# A minibinder against the strands and loops of a DUF3168 protein

A strand glutamate, touched by two binder helices at once, marked this site on the DUF3168 domain-containing protein from Stappiaceae. Around it lay valines, an isoleucine and charged loops. No experimental affinities support this account: its structures and binding outcomes were all computed.

Target sequence: MSAEAEFQKLLVDTIKGNAGVMAIAAGCYDRPPKDPFKGKSAYVTLGSFEQLEDDADCISGFEFTQTLNVWSKAVGGVECKNLASLLRKLLHRADLSLTTDALVQLTVERVVTGKARDGITHQSVMTLSGQIEEVV

Starting minibinder, 91 residues: DEEDDEMLEKTIEKAEKVAKKYGMGKIIVPFEGKEYVFTQENVIENFFKYSSSVVKLFIKAFAEKYGASLEVSKLLFLLNEYVKKWKKRNQ

Predicted starting complex, target first:
């Protein structure tokens, strides 16, 4: 399994394993299902993954960004903000481990909360930044 | 950044404990025709002194020589990143 694929699995498992997050969110999806809310008012999706410049250090490793999207159809924006806050607390500088490579650091660099294109659904776009290093 | 400086100091303390715990001896890192020497006494200084490439090669050599866990290697890579940030702020 590639480090990228393992990181995605680790991220999803970490989010889905948090009771506070899952009390609000219907799920954490790579590809959302037909009804992503499933009777709740919020859910989380993975956004883009971007591997940043190859490090000229001659070491097998990379820096990356990963976007998360928080969606809420609650009347006000508070649910979306609260869910994004829980995710930031869960993920910012979290001590998470891959199996083969070192996940050196993971940070929440940016959270932007607003409205989706429909003007009704609330959306927080969270940008995670991290670094993976091959040890062997 | 105060948070980064706090983390740098904490990470240095942990890395020093690792070097002592393993009874770290001499590790020689060959890179681009030169040899870079890491000892228990100068290892932290060398994170600041040597390039990120040399430090990353040291981290891999340390793991190989001492059978260091992924957790230990992660700590040393993290130290290297905080040192890199510190260098950028002070250069």
């Amino acid at each position: 399994m590639s480090a990228e694929a393992e990181f995605q699995k680790l991220l999803v498992d970490t989010i889905k394993g948090n009771a506070g997050v899952m009390a609000i969110a219907a799920g954490c999806y790579d590809r959302p299902p037909k009804d992503p809310f499933k009777g709740k008012s919020a859910y989380v999706t993975l956004g883009s993954f971007e591997q940043l410049e190859d490090d000229a250090d001659c070491i097998s490793g990379f820096e990356f960004t990963q976007t998360l999207n928080v969606w809420s159809k609650a009347v006000g924006g508070v649910e979306c903000k609260n869910l994004a806050s829980l995710l930031r607390k869960l993920l910012h500088r979290a001590d998470l481990s891959l199996t083969t490579d070192a996940l050196v650091q993971l940070t929440v660099e940016r959270v932007v909360t607003g409205k989706a294109r429909d003007g009704i659904t609330h959306q927080s776009v969270m940008t995670l930044s991290g670094q993976i290093e091959e040890v062997v | 950044d105060e948070e980064d400086d706090e983390m740098l100091e904490k990470t240095i303390e942990k890395a020093e404990k690792v070097a002592k715990k393993y009874g770290m001896g001499k590790i020689i890192v060959p890179f681009e025709g030169k040899e870079y020497v890491f000892t228990q006494e100068n290892v932290i200084e060398n994170f600041f002194k040597y390039s990120s490439s040399v430090v990353k090669l040291f981290i891999k050599a340390f793991a190989e020589k001492y059978g260091a866990s992924l957790e230990v290697s992660k700590l040393l890579f993290l130290l290297n990143e905080y040192v890199k940030k510190w260098k950028k702020r002070n250069q």

That glutamate, target Glu133, met Lys56 of binder helix 3 and Phe77 of helix 4. Binder helix 1 reached target Arg93. Every mutation below was made in the binder, on the best design so far, and judged against it.

## Beside the target's strands

Serine 53 to valine, with phenylalanine 77 to asparagine, was predicted to be deleterious. In helix 3, Val53 only grazed target Asp57, against which serine had rested. Asn77 still met target Val104 and Glu133 but offered less nonpolar surface. Either mutation could have been responsible, and neither was kept.

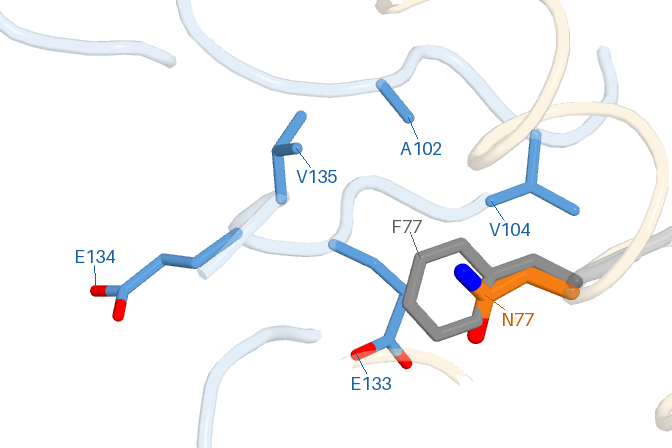
Phenylalanine 77 to asparagine near target Val104 and Glu133, with the old side chain gray, the new one orange and target residues blue. Here and below, any dashes link polar atoms that lie close in one sampled model; some don't hold up in repeat predictions, and the text doesn't count them.

Serine 73 to tyrosine, in helix 4, was predicted to destabilize the complex and was dropped. Both residues touched target Val135, but binder Lys60 lost its contacts with that valine. The large ring may have crowded the spot.

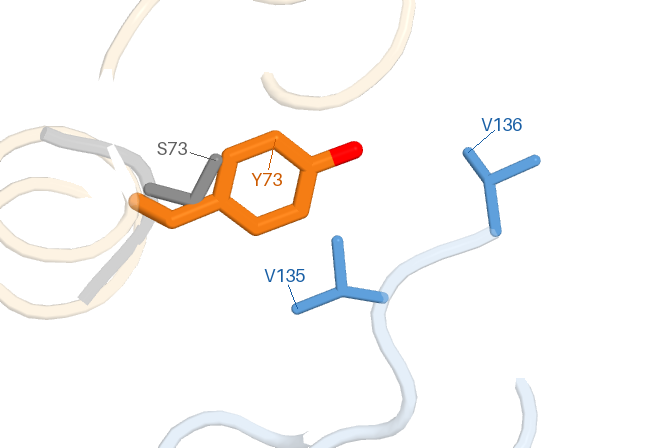
Serine 73 to tyrosine beside target Val135 and Val136.

A mutant combining glutamate 64 to isoleucine with glutamate 81 to tyrosine was predicted to bind better and became the best design so far. Position 64, in helix 3, had no lasting target contact in either form. In helix 4, Glu81 had hydrogen-bonded to target Gln131 but lay near the like charges of target Glu63 and Glu133, whereas Tyr81 rested on target Gln105. Relief of repulsion was a plausible cause, although neither mutation was tested alone.

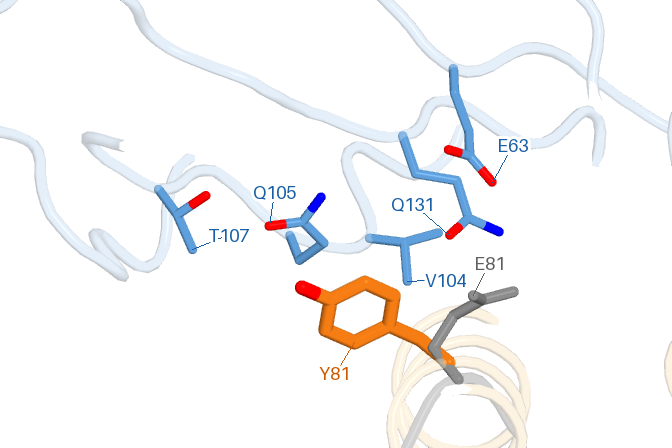
Glutamate 81 to tyrosine among target Glu63, Gln105 and Gln131.

## Helix 4 and the loop around target Asp101

Leucine 70 to lysine was predicted to bind worse and was discarded. Leucine had lain against target Ala102 and Val135. Lysine kept the valine contact and hydrogen-bonded to the backbone of target Leu98, Thr99 and Asp101. Such bonds must compete with water, and they apparently did not make up for leucine's nonpolar fit.

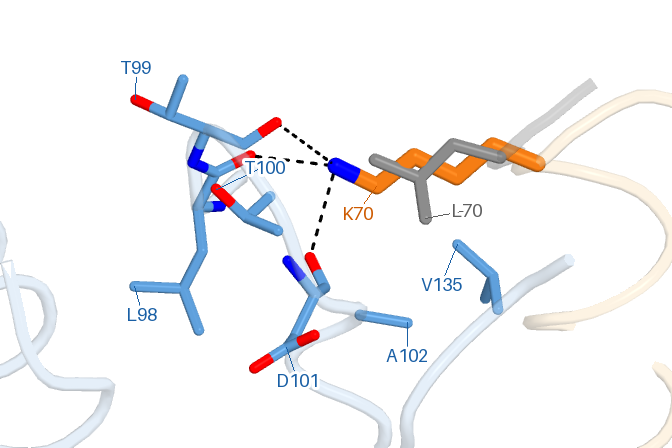
Leucine 70 to lysine beside target Leu98, Thr99, Asp101 and Val135.

Leucine 70 to serine was likewise predicted to be deleterious, so leucine stayed. The short side chain lost target Ala102 and scarcely reached Val135, again suggesting a need for hydrophobic bulk.

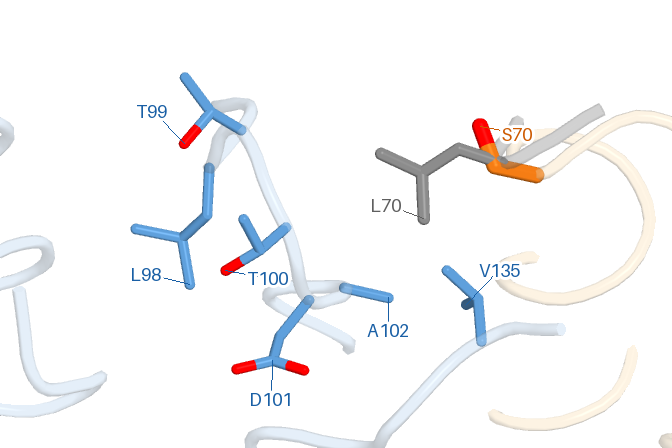
Leucine 70 to serine near target Ala102 and Val135.

## The charged patches and their neighbors

Glutamate 3 to isoleucine, together with tyrosine 81 to tryptophan, was predicted to destabilize the complex. Ile3 gave up the salt bridge from helix 1 to target Arg93, while Trp81 covered target Gln131 as well as Gln105. Their effects could not be separated, and both were abandoned.

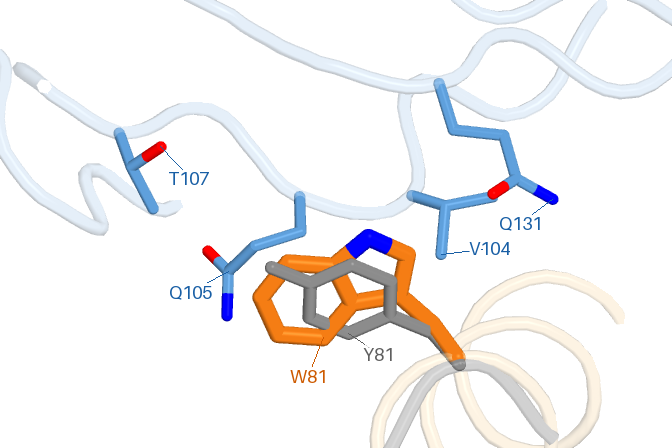
Tyrosine 81 to tryptophan near target Gln105 and Gln131.

The mutant carrying lysine 56 to arginine was predicted to bind worse and was set aside. Lysine had formed salt bridges with target Asp57 and Glu133. Arginine kept only the second and leaned on target Ile59, while binder Ser52 and Lys84 also lost their bonds to Asp57. Positive charge alone was apparently insufficient.

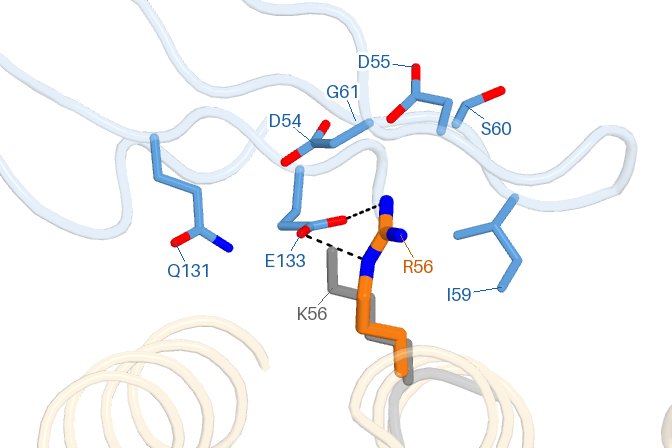
Lysine 56 to arginine near target Ile59 and Glu133.

Leucine 57 to methionine, in helix 3, was predicted to be neutral. Both hydrophobic side chains lay against target Ile59, and leucine was retained.

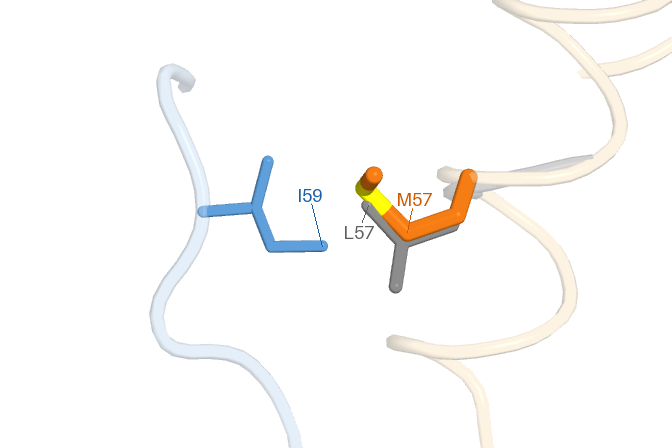
Leucine 57 to methionine beside target Ile59.

Pairing glutamate 3 to lysine with phenylalanine 77 to histidine was predicted to be beneficial, and both were carried forward. Lys3 still touched target Arg93, without the salt bridge. His77 kept the contacts with target Val104 and Glu133. A polar ring might suit that mixed surface, but the contacts offered no clear explanation, and neither mutation could be credited alone.

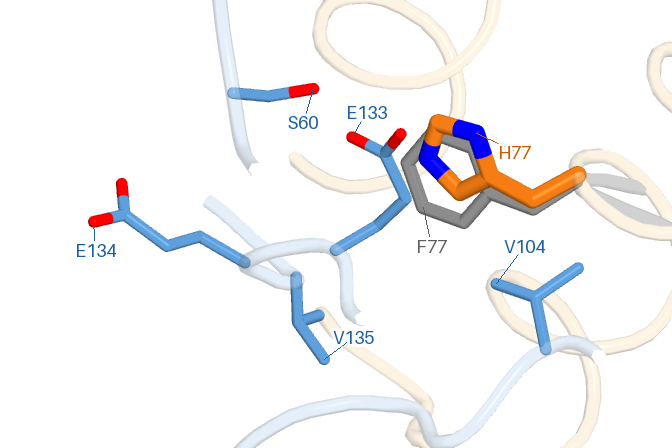
Phenylalanine 77 to histidine near target Val104 and Glu133.

Lysine 56 to asparagine was predicted to be deleterious and was not kept. Short and uncharged, asparagine lost both salt bridges and merely brushed target Ile59. The acidic pair seemed to require lysine's reach and charge.

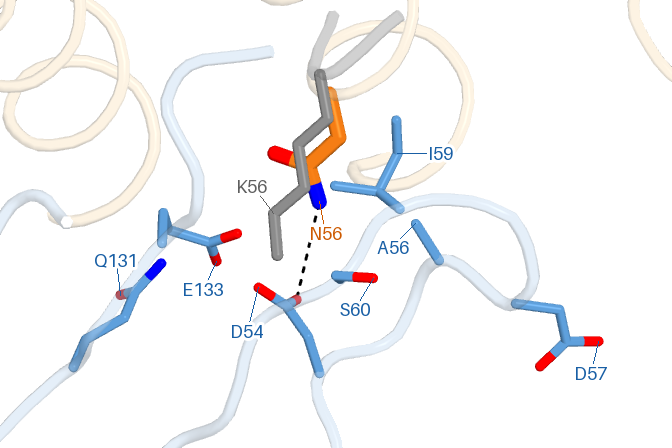
Lysine 56 to asparagine near target Asp57, Ile59 and Glu133.

Leucine 57 to valine, with lysine 74 to valine, was predicted to bind far worse and was rejected. No reliable bound arrangement emerged, so new contacts could not be described. Leu57 had covered target Ile59, while Lys74 of helix 4 had paired with target Asp95, hydrogen-bonded to the Leu96 backbone and touched Ala102. Valine could supply neither polar bond, though either shortening might have mattered.

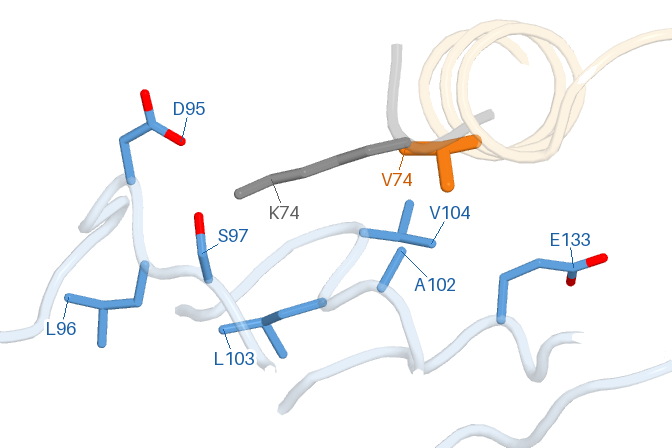
Lysine 74 to valine near target Asp95, Leu96 and Ala102.

A mutant with lysine 56 to methionine and leucine 78 to serine was predicted to destabilize the complex strongly, and it too was dropped. Met56 lay along target Asp57, Cys58 and Ile59 without salt bridges. In helix 4, Ser78 exchanged leucine's packing against target Val104 for a hydrogen bond to its backbone. Lost charge pairing and lost hydrophobic cover could both have contributed.

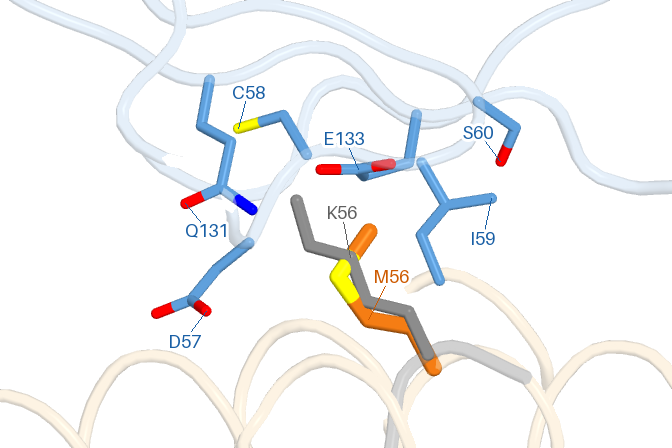
Lysine 56 to methionine near target Asp57, Cys58, Ile59 and Glu133.

## Around target Val135 and Val104

Serine 53 to alanine, combined with serine 73 to aspartate, was predicted to be strongly deleterious. Ala53 settled against target Ile59, which serine had only skimmed, but binder Ser52 and Lys56 lost bonds to target Asp57. Asp73 placed a charge against nonpolar target Val135. Either disturbance might have been costly, and both serines remained.

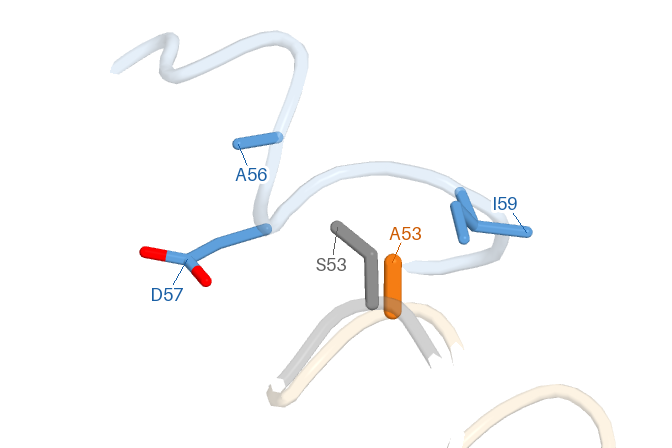
Serine 53 to alanine beside target Ala56, Asp57 and Ile59.

Serine 73 to valine was predicted to stabilize the complex, and this mutant became the best design so far. Contact with target Val135 persisted, and binder Lys74 gained packing against target Leu103. A compact hydrophobic side chain probably matched Val135 better than a hydroxyl, a charge or a large ring.

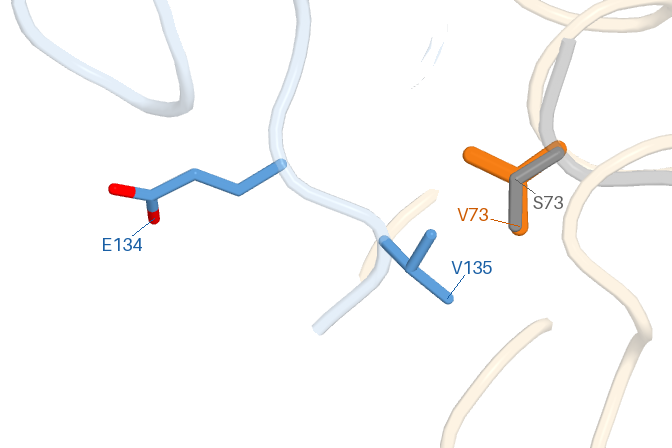
Serine 73 to valine beside target Glu134 and Val135.

Leucine 70 to lysine, now with glutamate 71 to isoleucine, was predicted to bind worse and was not adopted. Lys70 hydrogen-bonded to the backbone of target Leu98 and Thr99 and kept leucine's contacts with Ala102 and Val135, but lost Asp101. Ile71 gave up a faint contact with target Ser97. The result agreed with the earlier preference for leucine, although Ile71 might have contributed.

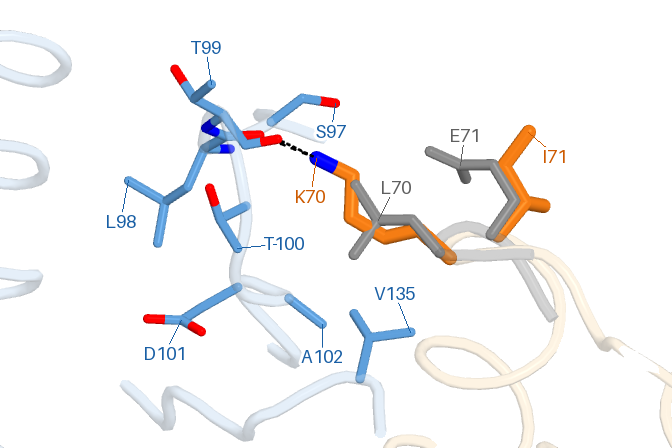
Leucine 70 to lysine and glutamate 71 to isoleucine along target Ser97 to Ala102.

Alanine 63 to leucine, with leucine 78 to tyrosine, was predicted to be strongly deleterious and was discarded. In helix 3, Leu63 pressed on target Val135, which alanine had hardly reached. Tyr78 extended from target Val104 to Gln105, while binder Ile64 lost a contact it had acquired with target Val136. Added bulk at either position may have disturbed the fit.

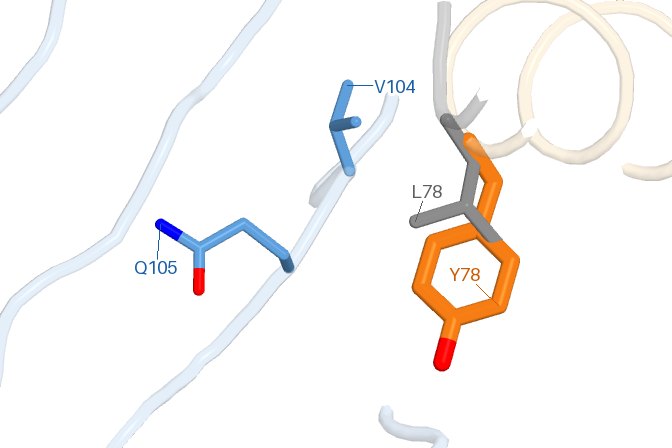
Leucine 78 to tyrosine beside target Val104 and Gln105.

Alanine 63 to lysine, with leucine 78 to isoleucine, was predicted to bind far worse, leaving the best design so far unchanged. Lys63 met target Val135, and Ile78 kept the contact with target Val104. However, binder Ile64 again lost target Val136, binder Lys74 lost target Leu103, and binder Lys84 lost its salt bridge with target Glu63. Crowding at position 63 was a possible cause, but the altered branching at 78 could not be excluded.

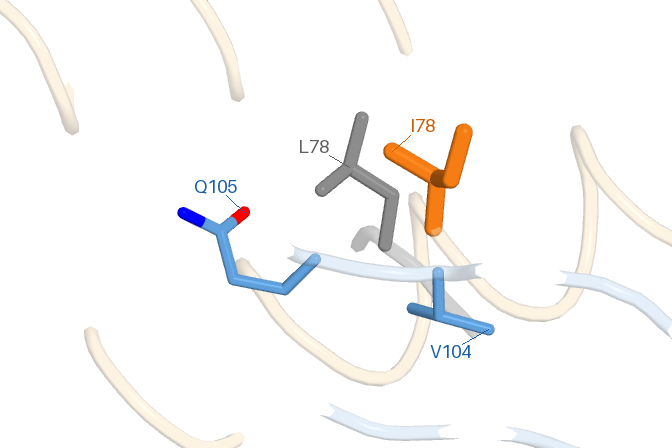
Leucine 78 to isoleucine beside target Val104 and Gln105.

## The assembled interface

The best design overall carried Lys3, Ile64, Val73, His77 and Tyr81. It was predicted to bind far better than the starting design, with a confidently modelled interface.

Final sequence: DEKDDEMLEKTIEKAEKVAKKYGMGKIIVPFEGKEYVFTQENVIENFFKYSSSVVKLFIKAFAIKYGASLEVVKLLHLLNYYVKKWKKRNQ

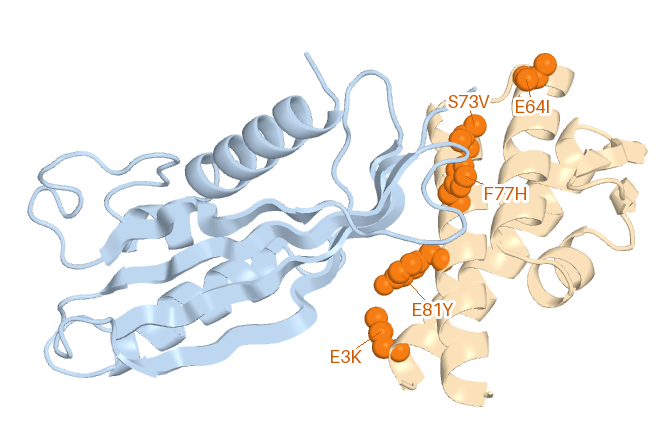
The final complex, with the target pale blue, the binder pale orange and side chains differing from the start as orange spheres.

The predictions favored hydrophobic binder side chains fitted to the target's nonpolar residues: leucine or methionine at 57 against Ile59, leucine at 70 against Ala102 and Val135, and a compact valine at 73 against Val135. Binder Leu78 covered target Val104, although it was never varied alone.

Among the polar contacts, they favored lysine at binder position 56, which ended paired with target Glu133. Binder Lys74, Lys84 and Asp4 formed salt bridges with target Asp95, Glu63 and Arg93, respectively, but their separate worth was untested. Binder His77 beside target Val104 and Glu133, and an uncharged Tyr81 hydrogen-bonded to target Gln105 and Thr107, each arrived with a second mutation, as did Lys3 and Ile64.

The predictions argued against replacing binder Lys56, even with arginine, against lysine or serine at 70, and against a large ring at 73. Less certainly, since the evidence came from double mutants, they discouraged a negative charge at 73 or 81, a larger residue at 63, a substitute for Leu78, and shortening Leu57 and Lys74 together.